Interviewer: The starting design is a nanobody against a MobA-like NTP transferase domain-containing protein.

Target: MDIIPILLLAAGQSRRMGGADKLMQEIDGMPLLRRTALRAIPVAPVIAALPPAPHPRHGALVGLTLDIVEVPDAAEGMNASLRRAVAALPPEAPAAMILLADLPDLTESDLNTVRRAVDFSQKNLIWRGATEDGQPGHPVVFHRCLFPQLLALRGDQGAQPLVRDHADRVALVPLPGQHARTDLDTPEAWADWRARQQ

Nanobody: EVQLVESGGGLVQPGGSLTLSCAASGSSLSTFDVAWYRQAPGKKRELVAGILYRFPDFYMDSVKGRFTISRDNAKNSVYLQMNSLRAEDTAVYYCTAIDLRRYFSIENLYWGQGTLVTVSS

Modelled complex:
Amino acid sequence: MDIIPILLLAAGQSRRMGGADKLMQEIDGMPLLRRTALRAIPVAPVIAALPPAPHPRHGALVGLTLDIVEVPDAAEGMNASLRRAVAALPPEAPAAMILLADLPDLTESDLNTVRRAVDFSQKNLIWRGATEDGQPGHPVVFHRCLFPQLLALRGDQGAQPLVRDHADRVALVPLPGQHARTDLDTPEAWADWRARQQ
Amino acid sequence: EVQLVESGGGLVQPGGSLTLSCAASGSSLSTFDVAWYRQAPGKKRELVAGILYRFPDFYMDSVKGRFTISRDNAKNSVYLQMNSLRAEDTAVYYCTAIDLRRYFSIENLYWGQGTLVTVSS
Repeated sequence: MDIIPILLLAAGQSRRMGGADKLMQEIDGMPLLRRTALRAIPVAPVIAALPPAPHPRHGALVGLTLDIVEVPDAAEGMNASLRRAVAALPPEAPAAMILLADLPDLTESDLNTVRRAVDFSQKNLIWRGATEDGQPGHPVVFHRCLFPQLLALRGDQGAQPLVRDHADRVALVPLPGQHARTDLDTPEAWADWRARQQ
Repeated sequence: EVQLVESGGGLVQPGGSLTLSCAASGSSLSTFDVAWYRQAPGKKRELVAGILYRFPDFYMDSVKGRFTISRDNAKNSVYLQMNSLRAEDTAVYYCTAIDLRRYFSIENLYWGQGTLVTVSS
């Protein structure tokens, strides 16, 4: 059975955190980046896209069994990180799962749910997590036939133009509650999220 | 450096057939993923069909059952047989190839210059 690698995108800047690195903020004594990586590793091989060393995010992943690709041009926008992460895929990869590092409610079980929904015998080329009520979210899996288009992406919209171009080939995979969409982009989002935990 | 040259385009009536060819030089395509894209006037380039190394061939719904992709390693070429052509198949057709023996990178992604297919009465 083919293995679907996870591309953990963690090279982006924390522009809305007032100078603080959102991925280095801690949940129960653990950086968010490390927490996300630990949930991904049991699911599939992980390739983490990081800013070039030295950078604190490298320390967050010390001792973990994963590959790192550095993204010196991450400031150009998310598509620089996507291109470099896709470029690091092994040649036999049948698909790739894009995982953003700032979604604290995505669990190992959620990632497995999306992985298991991938079915190459059907018409779908994109599988993406959705909220319980059907709003599209994360993670997002792309069939390998779309890798050349991922490698060609430029600008700051991420893969959204590609997803729109293949809307009739997208499978939505419901996940519990708001797991697929809850992100931690701002200090307010962090405060709200922490209040919900206790 | 791999170079791809498409040929076989032309004017054809609805219901007709054409065979497009993508001939490669500089390297063998035998281990490449090769795909056909098309771009109609005023529209974005779209994926049509692909022949993937060690994976099943794929076809977009708009062409499935009408188009067949094939590979001839001896001629270092990939073909797109297009049957039952419709006006909406009018486009410039491009082949692409990516080298499976290397990392996926922009350096290993090759595009041809395109061949025009016009389906008109």

How does it sit?

Designer: All structures and binding effects here are computed, not measured. Numbering runs sequentially along each chain, without an antibody scheme. The binder's Asp33, in CDR1, forms a salt bridge with target Arg144, which CDR2 also touches. CDR3 lies against target Ala87, Leu89, Phe147, Pro148 and Leu151, while framework residues Lys44 and Asp61 pair with target Asp165 and Arg169.

Interviewer: With that as the baseline, what does L52Y+Y103W+L109W do?

Designer: It ranks worse. Binder Leu52 originally rests on target Arg144, and binder Leu109 on target Pro148. With three larger aromatics the nanobody cannot be placed reliably, so no single mutation takes the blame.

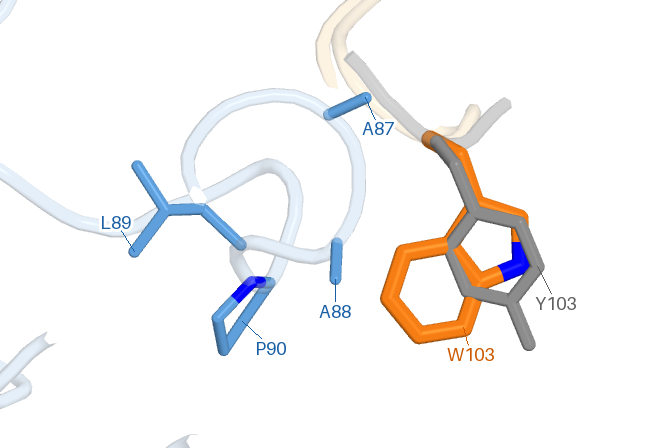
Y103W near target Ala87 to Pro90, with the old side chain gray, the new orange and the target blue. Only one of the repeated predictions is pictured each time, with dashes for its possible hydrogen bonds; the text counts only contacts that most of the models share.

Interviewer: What about I98R, in CDR3?

Designer: Predicted affinity is lower. The isoleucine only grazes target Leu151. A charge may suit that nonpolar neighborhood poorly, though the variant's pose is too uncertain to tell.

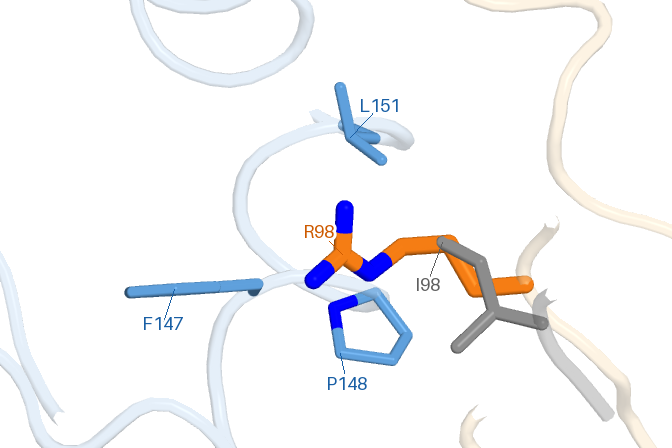
I98R beside target Phe147, Pro148 and Leu151.

Interviewer: And D33Q?

Designer: The calculation disfavors it, and no dependable pose emerges. Neutral glutamine cannot keep the salt bridge to target Arg144, which is the likely cost.

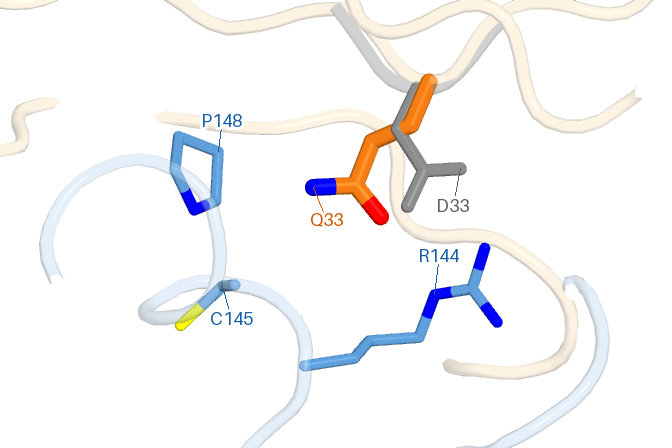
D33Q laid onto the baseline pose, near target Arg144 and Cys145.

Interviewer: How does Y53Q+R102V+Y103F fare?

Designer: It is predicted to impair binding. In the baseline, the two tyrosines merely brush target Arg144 and Ala87, and the binder's Arg102 has no steady partner. The variant's placement is unresolved, and these contacts don't explain the loss.

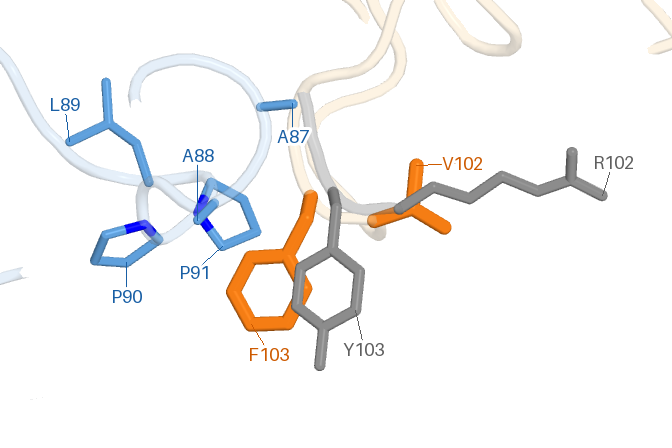
Y103F and R102V with target Ala87 to Pro91.

Interviewer: What happens with F55L, in CDR2?

Designer: It ranks far better and becomes the baseline. Leucine keeps the contacts with target Pro94 and Arg144 and adds target Phe120. Binder Tyr53 and Leu100 now meet target Glu92, with Leu100 making a backbone-to-backbone hydrogen bond, although binder Phe104 leaves target Ala87. The smaller side chain may let both loops settle more closely.

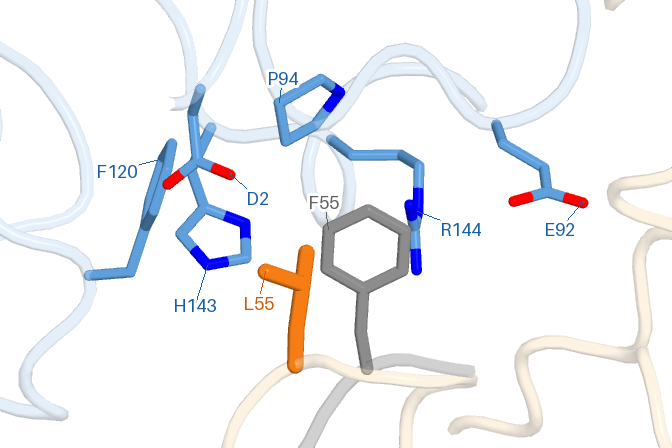
F55L among target Glu92, Pro94, Phe120 and Arg144.

Interviewer: And L55Y at the same position?

Designer: Predicted affinity is much lower. Tyrosine retains leucine's partners and adds a hydrogen bond to target Asp2, but CDR3 loses packing against target Ala88, Glu92 and Arg144. A ring here seems to disturb the neighboring loop, outweighing the local gain.

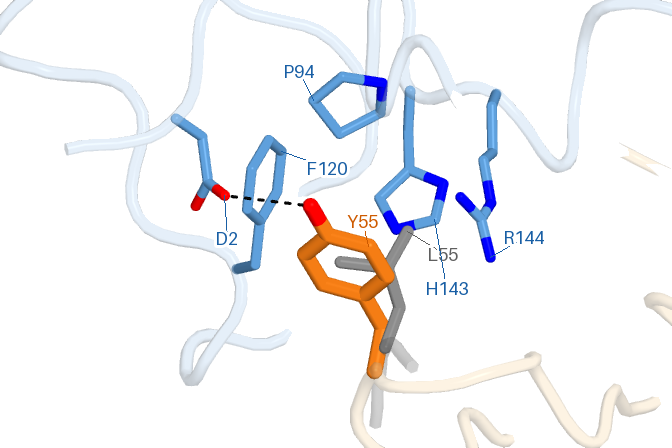
L55Y with target Asp2, Pro94, Phe120 and Arg144.

Interviewer: What does D33Y do?

Designer: It is strongly disfavored by the calculation, with no trustworthy pose. Like glutamine, tyrosine removes the negative charge facing target Arg144, and its bulk may add a clash.

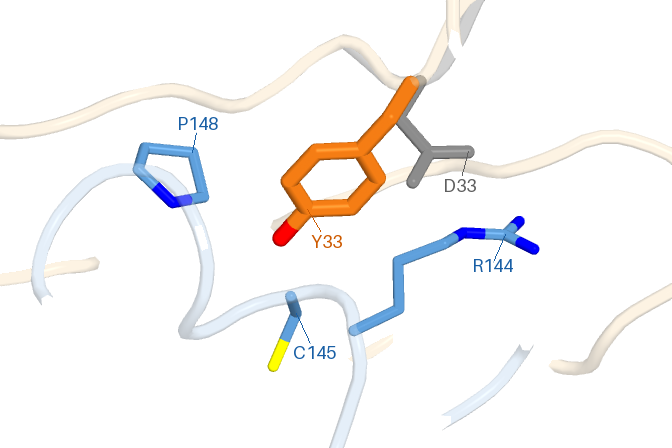
D33Y laid onto the baseline pose, beside target Arg144, Cys145 and Pro148.

Interviewer: How about L100F+Y103M+I106S, all in CDR3?

Designer: That variant ranks far worse. Binder Phe100 still touches target Glu92 and Arg144, but the backbone hydrogen bond is gone. Methionine gives up tyrosine's packing on target Ala88, Leu89 and Pro91 for glancing contacts, and serine has no stable partner. Binder Phe104 also loses target Val86 and Arg144. The mutations' effects cannot be separated.

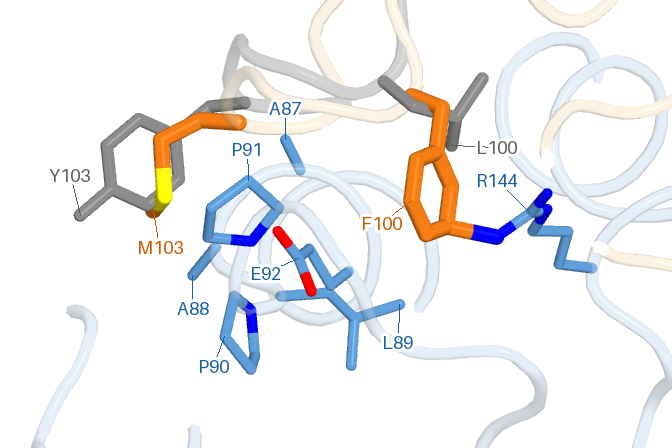
L100F and Y103M near target Ala87 to Glu92 and Arg144.

Interviewer: And I98F?

Designer: It is predicted to improve binding and is carried forward. Where isoleucine makes no consistent contact, phenylalanine reaches target Pro148 and Leu151. Covering that nonpolar patch plausibly outweighs binder Tyr103 slipping off target Ala88.

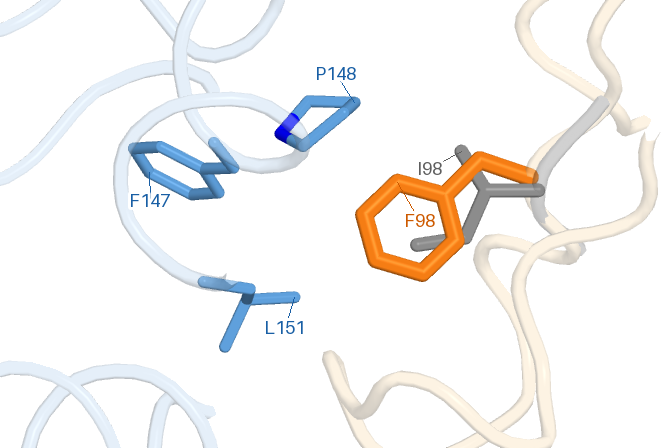
I98F beside target Phe147, Pro148 and Leu151.

Interviewer: What about L55I?

Designer: It ranks worse. Isoleucine holds target Phe120 and Arg144 but misses Pro94, and binder Leu100 loses its hydrogen bond and packing with target Glu92. The two side chains are the same size, so branching closer to the backbone probably spoils the fit.

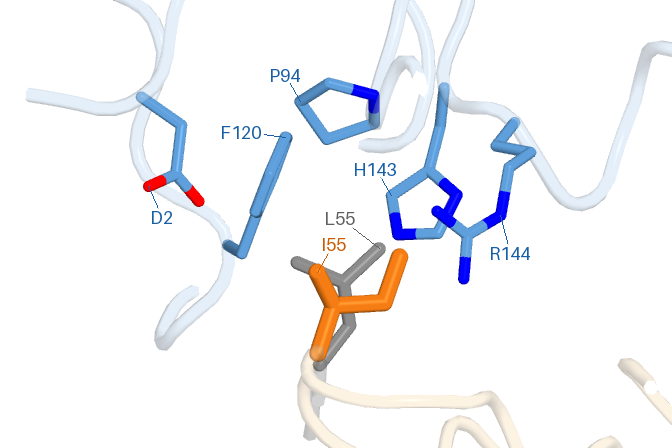
L55I among target Pro94, Phe120 and Arg144.

Interviewer: How does L100V+S105T+L109Y compare?

Designer: Predicted affinity is higher, making this the baseline. Valine preserves leucine's contacts, including the backbone bond. Threonine gains target Ala87, tyrosine spans target Pro148 and Leu151, and binder Tyr103 picks up target Pro91. Meanwhile, binder Phe98 surrenders the patch the new tyrosine covers, and binder Tyr53 leaves target Glu92. The credit belongs to the combination.

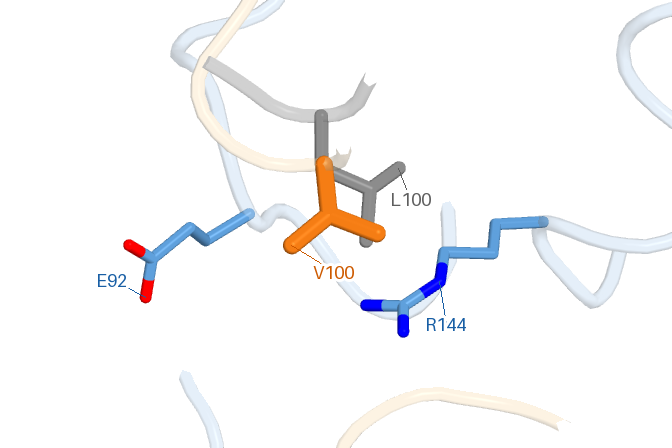
L100V beside target Glu92 and Arg144.

Interviewer: And P56K+V100F+T105L?

Designer: It is predicted to impair binding severely. The replaced residues sit against target Phe120, Glu92 and Ala87, respectively. Larger side chains might crowd those sites, but without a reliable pose the cause stays open.

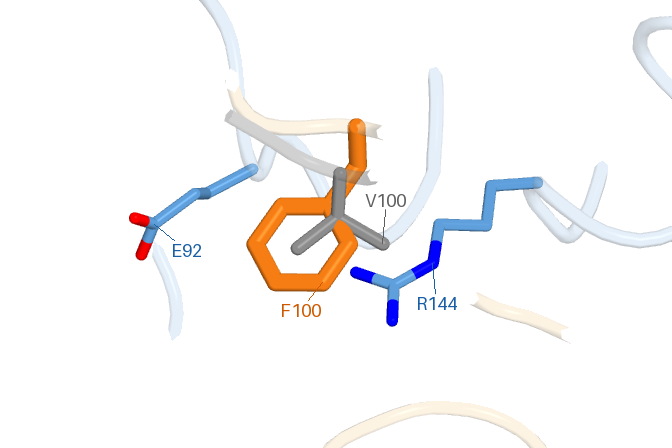
V100F laid onto the baseline pose, with target Glu92 and Arg144.

Interviewer: What does F104L do?

Designer: The calculation disfavors it. This CDR3 phenylalanine nestles among target Val86, Leu89, Ala93, Arg144 and Phe147. Leucine no longer reaches Ala93 or Arg144, and binder Val100, Tyr103 and Thr105 shed contacts too. The ring appears to fill the site and brace the loop.

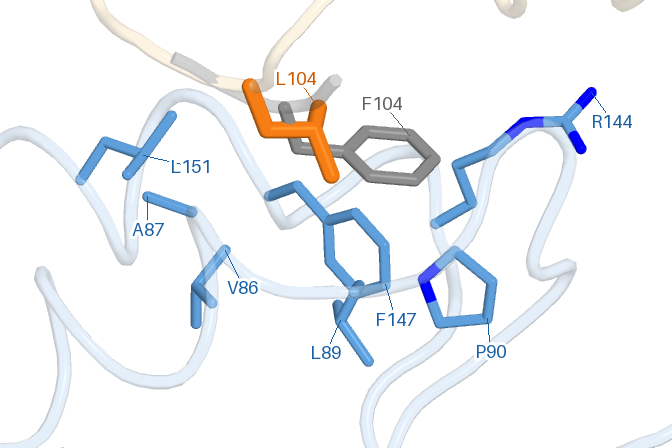
F104L among target Val86, Leu89, Arg144 and Phe147.

Interviewer: What about L55M+F104E+T105V?

Designer: Predicted affinity is far lower. Methionine keeps leucine's partners and adds target His143, but glutamate touches only target Ala87, which the valine no longer holds. Putting a charge in place of the hydrophobic ring is the likeliest problem, though this variant doesn't isolate it.

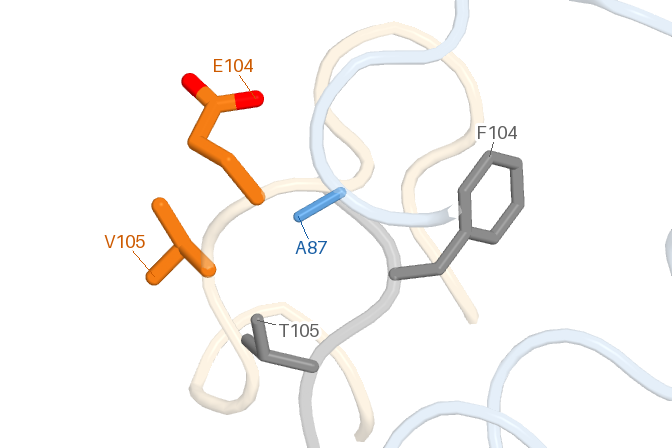
F104E and T105V near target Ala87, with the old binder laid onto the new pose.

Interviewer: And Y103G?

Designer: It ranks about the same, so the baseline stays. Tyrosine's contact with target Pro91 disappears, and glycine just skims target Ala87. That ring apparently contributes little here.

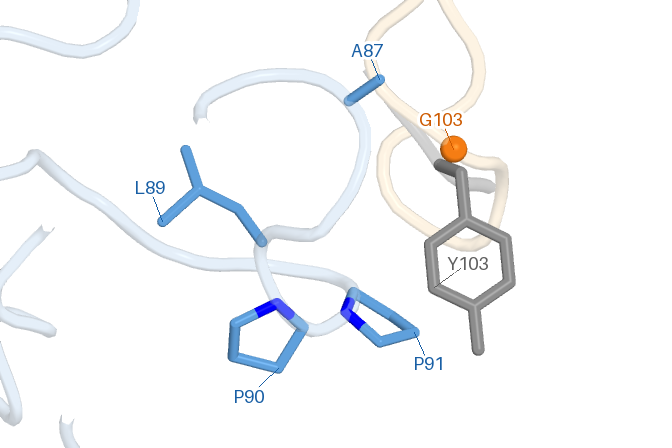
Y103G near target Ala87, Leu89, Pro90 and Pro91.

Interviewer: How does Y53R fare?

Designer: Predicted binding is essentially unchanged, and tyrosine is retained. Either residue hydrogen-bonds to target Arg144 through its backbone, which may explain the tolerance, although binder Val100 loses its contact with that target residue.

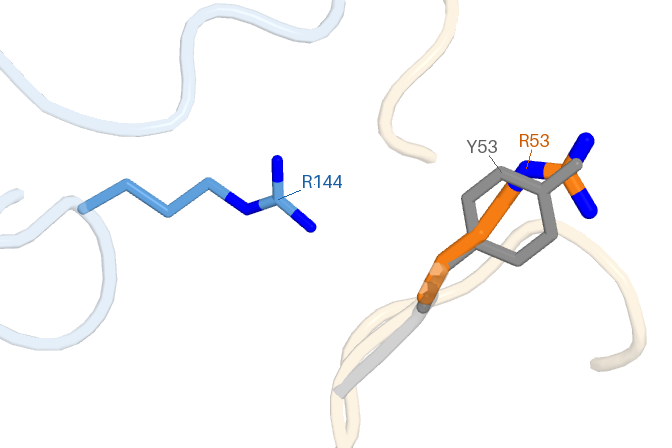
Y53R beside target Arg144.

Interviewer: Which design ranks best overall?

Designer: The one carrying F55L+I98F+L100V+S105T+L109Y. It ranks far better than the start, and its interface is confidently predicted.

Its sequence: EVQLVESGGGLVQPGGSLTLSCAASGSSLSTFDVAWYRQAPGKKRELVAGILYRLPDFYMDSVKGRFTISRDNAKNSVYLQMNSLRAEDTAVYYCTAFDVRRYFTIENYYWGQGTLVTVSS

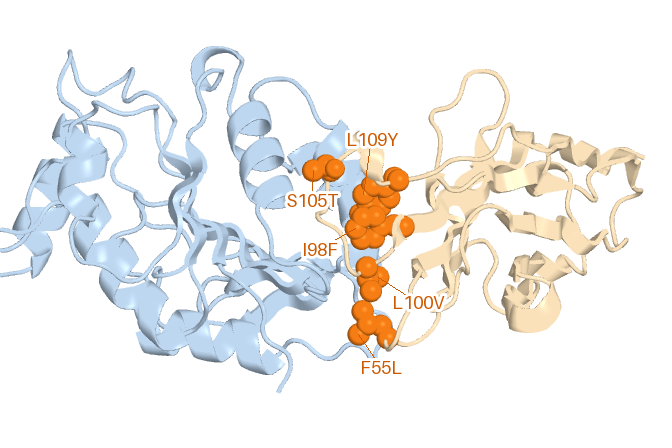
The final complex, with the target pale blue, the binder pale orange and side chains differing from the start as orange spheres.

Interviewer: What does this target want from a binder?

Designer: The predictions favor surrounding target Arg144, with the binder supplying a negative charge at 33, leucine at 55 and phenylalanine at 104. They favor an aliphatic residue at binder position 100, its backbone bonded to target Glu92, and an aromatic ring over target Pro148 and Leu151, from binder position 98 or 109. The framework salt bridges to target Asp165 and Arg169 persist, though no variant tests them, while binder positions 53 and 103 look more forgiving.

The calculations argue against neutralizing binder Asp33, placing a ring or isoleucine at 55, putting arginine at 98, or shrinking 104. A charge at 104 and phenylalanine at 100 also look unfavorable, though both appear only alongside other mutations.